Client: The site on my target, the bacterial ribosome-associated translation inhibitor RaiA, features a histidine on a loop, close to a tyrosine on a strand. I have a 73-residue minibinder for it.

The target sequence is MSMRLTGRRIEISPQLKDYIDRKMAKLDRYSVHIVDSELILYYENHFAWAEGILHLKNDKITTRVKAESLRKAVHDLTDKLVRQMERFEGRHRSKIKSRRTPGPGREETAI

The starting binder is MSEAEELRAILRKLRRARSPEDLEEVAGMLLAQGVLSAAQNSDHIRRLGQQDARIFREVRRELHRAIMRRLAQ

Backbone model:
Amino acid sequence: MSMRLTGRRIEISPQLKDYIDRKMAKLDRYSVHIVDSELILYYENHFAWAEGILHLKNDKITTRVKAESLRKAVHDLTDKLVRQMERFEGRHRSKIKSRRTPGPGREETAI
Amino acid sequence: MSEAEELRAILRKLRRARSPEDLEEVAGMLLAQGVLSAAQNSDHIRRLGQQDARIFREVRRELHRAIMRRLAQ
């Protein structure tokens, strides 16, 4: 998966880059949906910030987190992006299923 | 928040630092505050990459001095 990594007024050490690559690999299972991604890191008000942008074919997922360190921010951001991709897949599965083929009955009791 | 309040928060992070990664965080925050130059920050990162206990103590001392000098202004 292709990722653009930007540090605003920071230098991203090789160790930090390696950490980021390992964490962002959790998104590889969603790579069929992801055209490209951006990760923006910076410090503001003695906090670390990480912004993530996932560009999908017809959609965009954007999120931002604040943490005590860049590593924690990347960890939290990655987890949040995974959850958002899970929701994206669920919404698109549900939208496709709105033209429902007759199926097992129990799943339709809530309608 | 004033520069002095931000520097004191960063000083607290420095006092809690236990690893080269912790010192890199502090140096990056000081760069963002304008306390360190990009060249100074890059030098700290390079030295800390050596994973040497003596270097850790030297960088911590240098970061502490940089904070204190700015607070005295």

Consultant: Every structure and outcome here is computed, and none is measured. The binder's first helix lies against that histidine, target His46. Its second crosses target Tyr43 and reaches Arg9 and Arg71, while its third meets target Glu11.

Client: The first round is Ile10Met/Glu21Phe. Binder Ile10 grazes target His46, and Glu21 rests on target Arg71. Does the variant retain, exceed or fall short of the starting design's predicted binding?

Consultant: It falls short. Phe21 spreads over target Leu16, Tyr19 and Arg71, while Met10 still only grazes His46. Binder Glu6 and Lys13 lose contacts with the His46 loop, which may outweigh gains elsewhere.

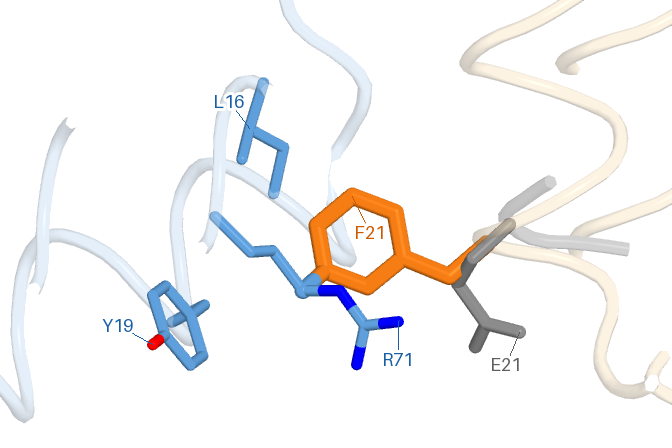
Glu21Phe beside target Leu16, Tyr19 and Arg71, with the old side chain gray, the new one orange and target residues blue. Each close-up shows one of several predicted models, with close polar atoms joined by dashes; a bond that most other predictions lack is treated as absent in the text.

Client: Take Ile10Tyr/Met29Val. Binder Ile10 skims target His46, and Met29 lies against target Tyr43 and His46. Is that a predicted upgrade?

Consultant: No, a large downgrade, with no reliable docking arrangement. Valine may be too short to span both rings, or tyrosine may crowd the loop.

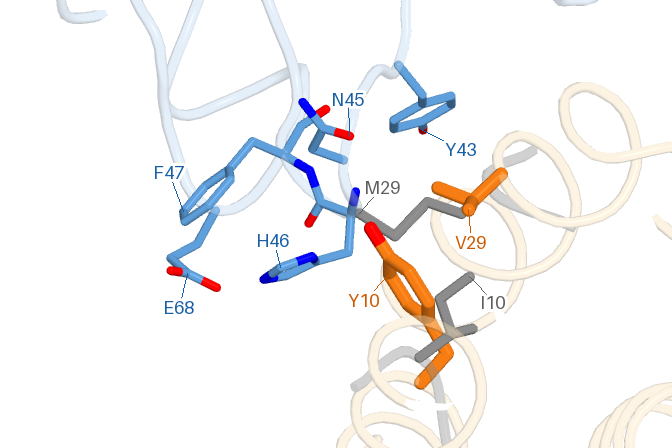
Met29Val and Ile10Tyr overlaid on the starting pose, near target Tyr43 and His46.

Client: In Ala9Gln/Ser42Thr, binder Ala9 sits against target His46 and Ser42 hydrogen-bonds to target Glu11. Is the variant predicted to bind more strongly or more weakly?

Consultant: Far more weakly, and its placement is uncertain. Both substitutions add bulk where small residues approach the target, so crowding is plausible.

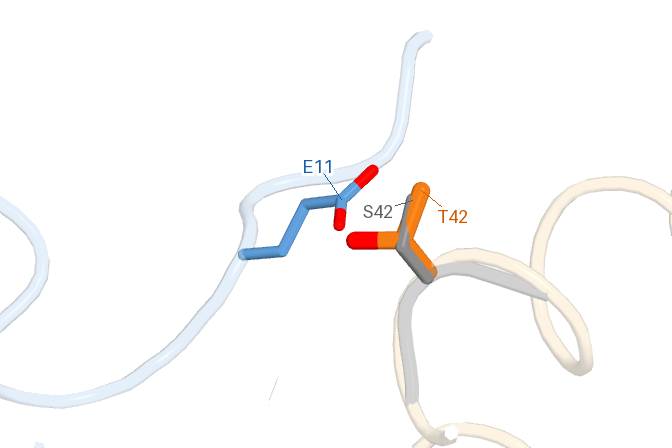
Ser42Thr overlaid on the starting pose, beside target Glu11.

Client: Could Ala32Leu/Asn41Tyr/Ile45Phe cost the binder some modelled grip? Its Ala32 brushes target Arg9 and Tyr43, Asn41 brushes target Glu11, and Ile45 leans on that glutamate.

Consultant: Yes, the predicted grip loosens sharply, and no convincing complex emerges. The larger side chains may together hold the helices off the target.

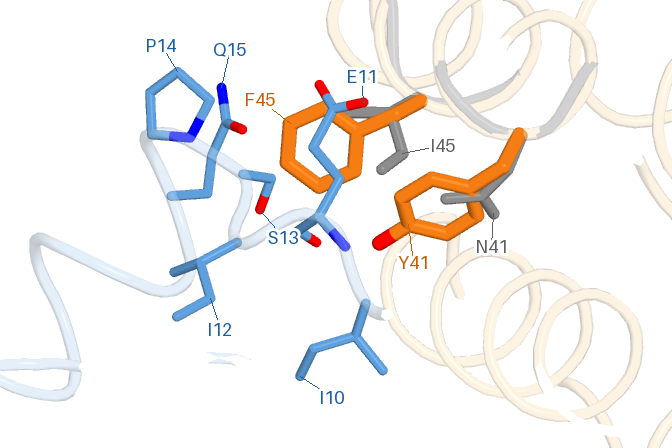
Ile45Phe and Asn41Tyr overlaid on the starting pose, along target Ile10 to Gln15.

Client: With Lys13Arg/Ile45Val, the binder residues replaced touch target His46 and Glu11, respectively. Does predicted binding hold, rise or fall?

Consultant: It falls a long way. Arg13 hydrogen-bonds to the backbone of target His46 and Glu68, Val45 scarcely reaches target Ser13, and binder Glu21 leaves target Arg71. The bulkier arginine tip may shift the binder, though its effect isn't isolated.

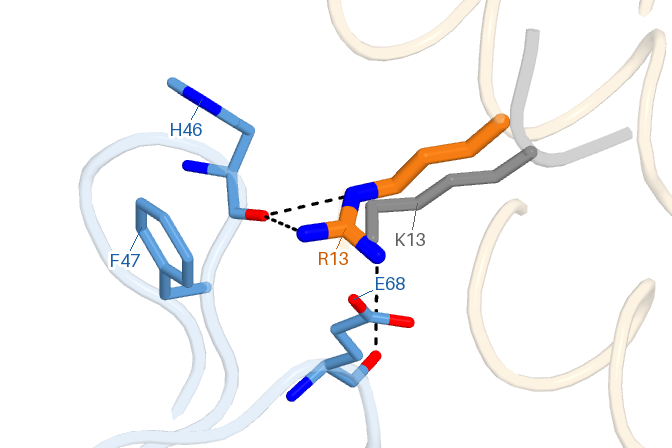
Lys13Arg with target His46, Phe47 and Glu68.

Client: Consider Glu6Asp/Leu31Arg. Binder Glu6 touches target Asn45 and hydrogen-bonds to both the side chain and backbone of His46. Leu31 bonds to target Arg9 through its own backbone. Is this an upgrade in the predictions?

Consultant: Yes, and it becomes the current lead. Asp6 keeps the Asn45 contact and the His46 side-chain bond, Arg31 lies against target Arg9, and binder Lys13 gains a bond to the backbone of target Glu68. Arginines can stack despite their like charges, which may help, but neither substitution can take sole credit.

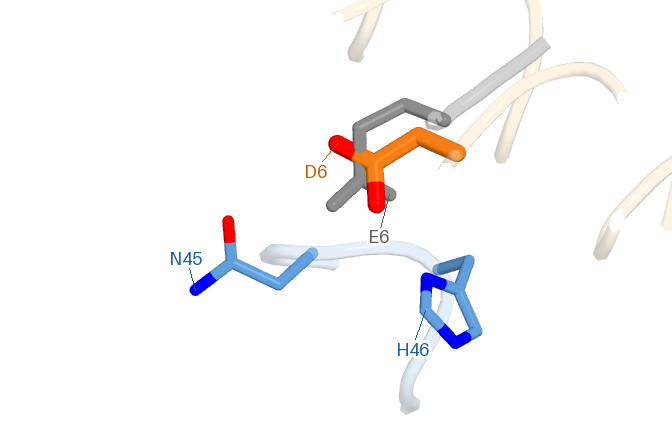
Glu6Asp beside target Asn45 and His46.

Client: On that lead, take Ile10Arg/Glu25Leu/Asn41Val. Binder Ile10 now rests on target His46, and Asn41 grazes target Glu11. Glu25 nestles among target Tyr43, Ser69 and Leu70, hydrogen-bonding to the tyrosine and the Leu70 backbone. Stronger or weaker, as modelled?

Consultant: Much weaker, without a dependable pose. Leucine's side chain cannot accept hydrogen bonds, a likely cost, though the other substitutions may contribute.

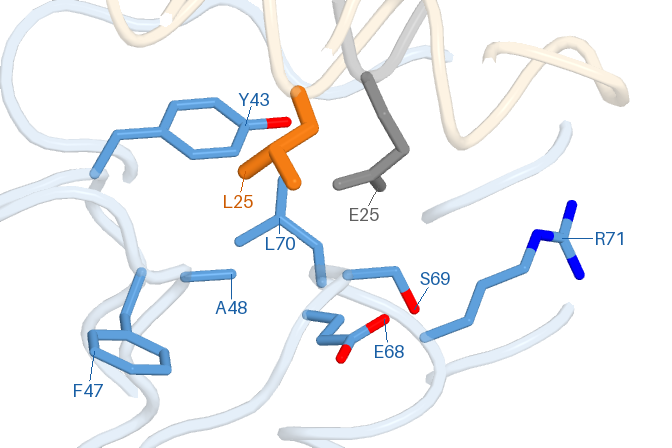
Glu25Leu near target Tyr43, Ser69 and Leu70.

Client: Could Lys13Arg/Glu24Met loosen the predicted grip? Binder Lys13 touches target His46 and holds Glu68 by a salt bridge and a backbone bond. Glu24 hydrogen-bonds to target Ser13.

Consultant: Yes, it loosens greatly. Arg13 keeps the Glu68 backbone bond but loses the salt bridge and His46 packing. Met24 merely brushes target Ser13 and Tyr43, and binder Glu21 leaves target Arg71. The lost polar pairings probably contribute.

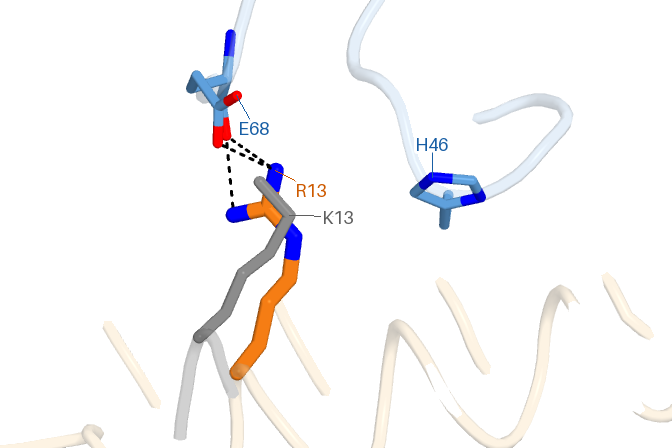
Lys13Arg with target His46 and Glu68.

Client: Glu24Asp/Glu25Val replaces the binder glutamates that bond to target Ser13 and to target Tyr43 and Leu70. Does it match, exceed or fall short of the current lead's computed binding?

Consultant: It falls far short. Asp24 only skims Tyr43, Val25 keeps just a contact with target Ser69, and binder Lys13 loses its backbone bond to target Glu68. Aspartate seems too short to reach Ser13, and valine cannot replace a carboxylate's hydrogen bonds.

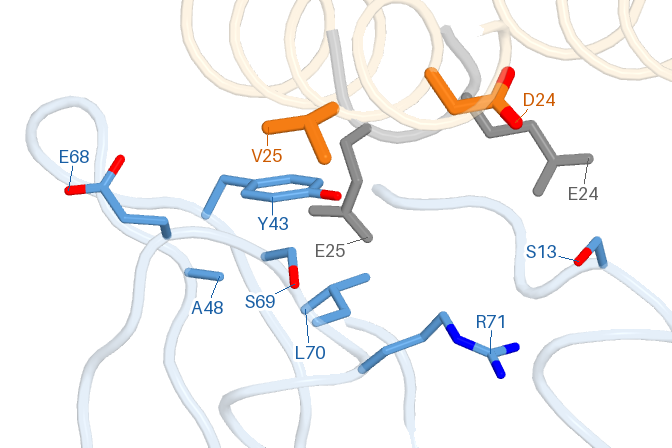
Glu25Val and Glu24Asp near target Ser13, Tyr43, Ser69 and Leu70.

Client: Is Glu21Leu/Glu24Lys a predicted upgrade? Binder Glu21 lies against target Arg71, and Glu24 bonds to target Ser13.

Consultant: No, a steep downgrade. Leu21 hardly meets Arg71, and Lys24 only grazes target Tyr43. Binder Lys13 loses its salt bridge to target Glu68, and Ile45 comes off target Ser13. The charge reversal at 24 may unsettle the fit.

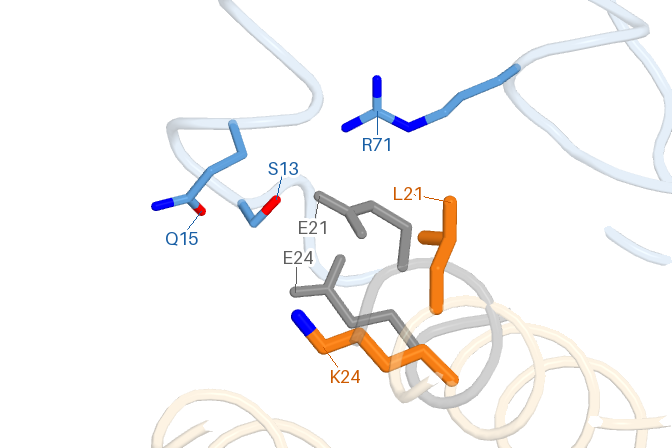
Glu24Lys and Glu21Leu near target Ser13, Gln15 and Arg71.

Client: In Glu24Val/Arg31Lys, binder Glu24 starts out bonded to target Ser13, with Arg31 against target Arg9. Is predicted binding stronger or weaker?

Consultant: Far weaker. Val24 just brushes target Tyr43, and Lys31 bonds to the Arg9 backbone instead of packing there. Binder Glu21 and Ile45 slip off target Arg71 and Ser13. Every replacement of Glu24 so far accompanies a large drop, suggesting it helps seat the helix.

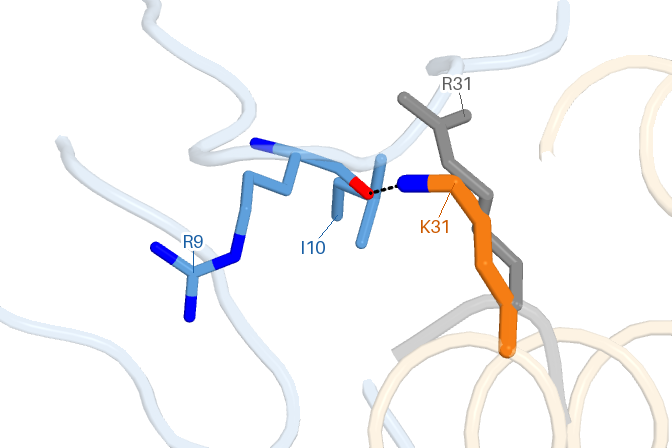
Arg31Lys beside target Arg9 and Ile10.

Client: Could Ser42Ala/Ile45Arg cost some modelled grip? Binder Ser42 bonds to target Glu11, and Ile45 touches target Glu11 and Ser13.

Consultant: Yes, the predicted grip slackens considerably. Binder Arg45 and Arg16 gain salt bridges to target Glu11 and Glu68, but Ala42 has no lasting contact and binder Glu24 loses target Ser13. Added charge pairs apparently cannot offset a disturbed fit.

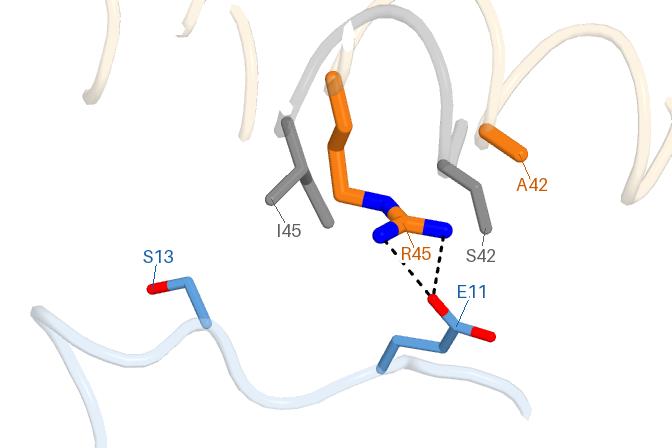
Ile45Arg and Ser42Ala beside target Glu11 and Ser13.

Client: Take Lys13Ser/Glu25Leu. Binder Lys13 spans target His46 and Glu68, and Glu25 bonds to target Tyr43 and Leu70. Does predicted binding hold, rise or fall?

Consultant: It falls steeply, leaving no trustworthy pose. Serine lacks lysine's reach and charge, and leucine offers no polar tip, so both anchors are probably gone.

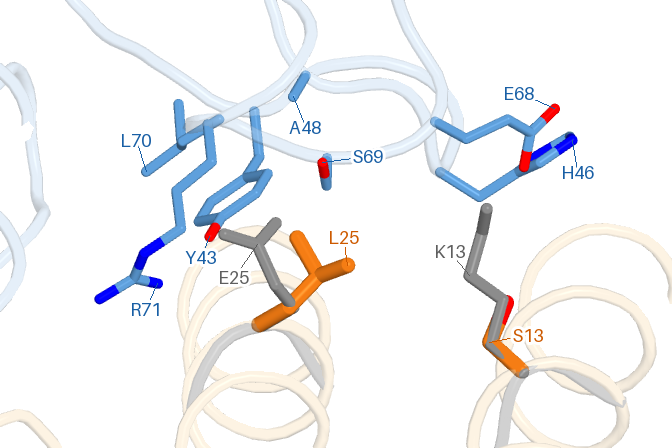
Glu25Leu and Lys13Ser overlaid on the lead's pose, near target Tyr43, His46, Glu68 and Leu70.

Client: Glu25Asp/Ile45Val changes the binder residue bonded to target Tyr43 and Leu70, and the one resting on target Glu11 and Ser13. Is it a predicted upgrade?

Consultant: Yes, and this is now the current lead. Asp25 keeps both hydrogen bonds and touches target Ser69, while Val45 rests on Glu11. Binder Glu24 and Ser42 lose their bonds to target Ser13 and Glu11, so the contacts don't explain the gain. The shorter acid may seat the helix better, since Ile45Val also appears in an earlier loss.

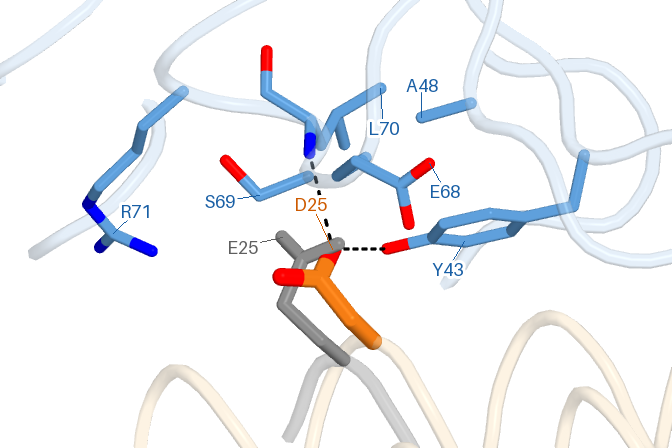
Glu25Asp near target Tyr43, Ser69 and Leu70.

Client: From there, take Lys13Arg/Asp25Asn. Binder Lys13 touches target His46 and pairs with Glu68, and Asp25 bonds to target Tyr43 and Leu70. Stronger or weaker, as modelled?

Consultant: Weaker. Asn25 keeps those bonds, Arg13 pairs with Glu68 and bonds to the His46 backbone, and binder Glu21 gains a salt bridge to target Arg71. A neutral amide may accept hydrogen bonds less well, and arginine again gives up lysine's packing on His46.

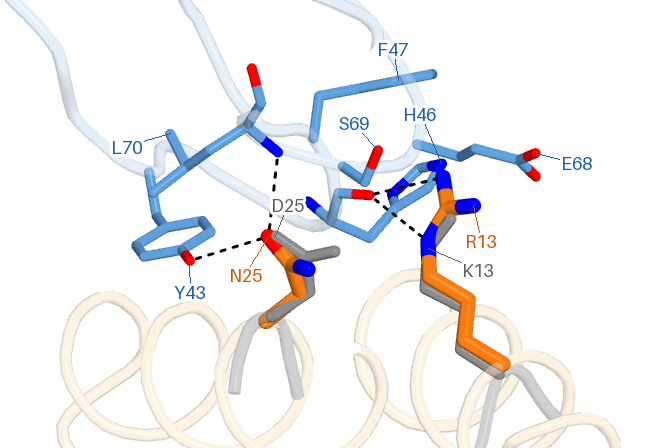
Asp25Asn and Lys13Arg near target Tyr43, His46, Glu68 and Leu70.

Client: Could Asp6Val/Glu21Leu/Asn41Ser cost some predicted grip? Binder Asp6 touches target Asn45 and bonds to His46, Glu21 rests on target Arg71, and Asn41 grazes target Glu11.

Consultant: No, the modelled grip tightens, making this the current lead. Val6 keeps only the Asn45 contact, Ser41 makes no lasting one, and Leu21 covers target Leu16 and Arg71. Binder Asp22 pairs with Arg71, and Glu24 and Ser42 regain their bonds, although Gln33 loses the backbone of target Asn45 and Val45 leaves Glu11. Leucine plausibly suits that partly greasy patch, but its earlier loss alongside Glu24Lys suggests context matters.

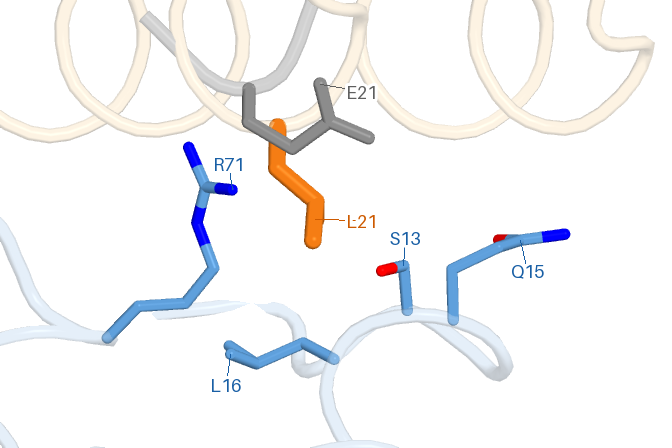
Glu21Leu near target Ser13, Gln15, Leu16 and Arg71.

Client: Which design is best overall?

Consultant: That one, carrying Glu6Val/Glu21Leu/Glu25Asp/Leu31Arg/Asn41Ser/Ile45Val. It is predicted to bind far better than the start, with a confidently modelled interface.

Its sequence is MSEAEVLRAILRKLRRARSPLDLEDVAGMLRAQGVLSAAQSSDHVRRLGQQDARIFREVRRELHRAIMRRLAQ

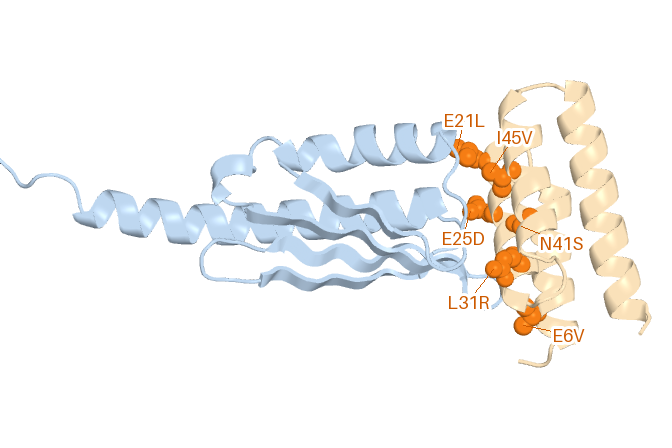
The whole final complex, with the target pale blue, the binder pale orange and side chains that differ from the start as orange spheres.

Client: What does this target want from a binder?

Consultant: The predictions favor an acid at binder position 25, with aspartate in the best design, bonding to target Tyr43 and the Leu70 backbone. They favor Lys13 spanning target His46 and Glu68, with binder Ala9, Ile10 and Met29 around that histidine and Met29 also covering Tyr43. Binder Glu24 and Ser42 supply hydrogen bonds to target Ser13 and Glu11. At the edges, binder Leu21 and Asp22 give target Arg71 a nonpolar neighbor and an opposite charge, Arg31 meets target Arg9, and compact valines fit at 6 and 45.

The predictions discourage nonpolar residues at binder position 25, replacing Glu24 or Lys13, and added bulk at 9, 10, 32, 42 or 45. Every round combines substitutions, so each preference is an inference.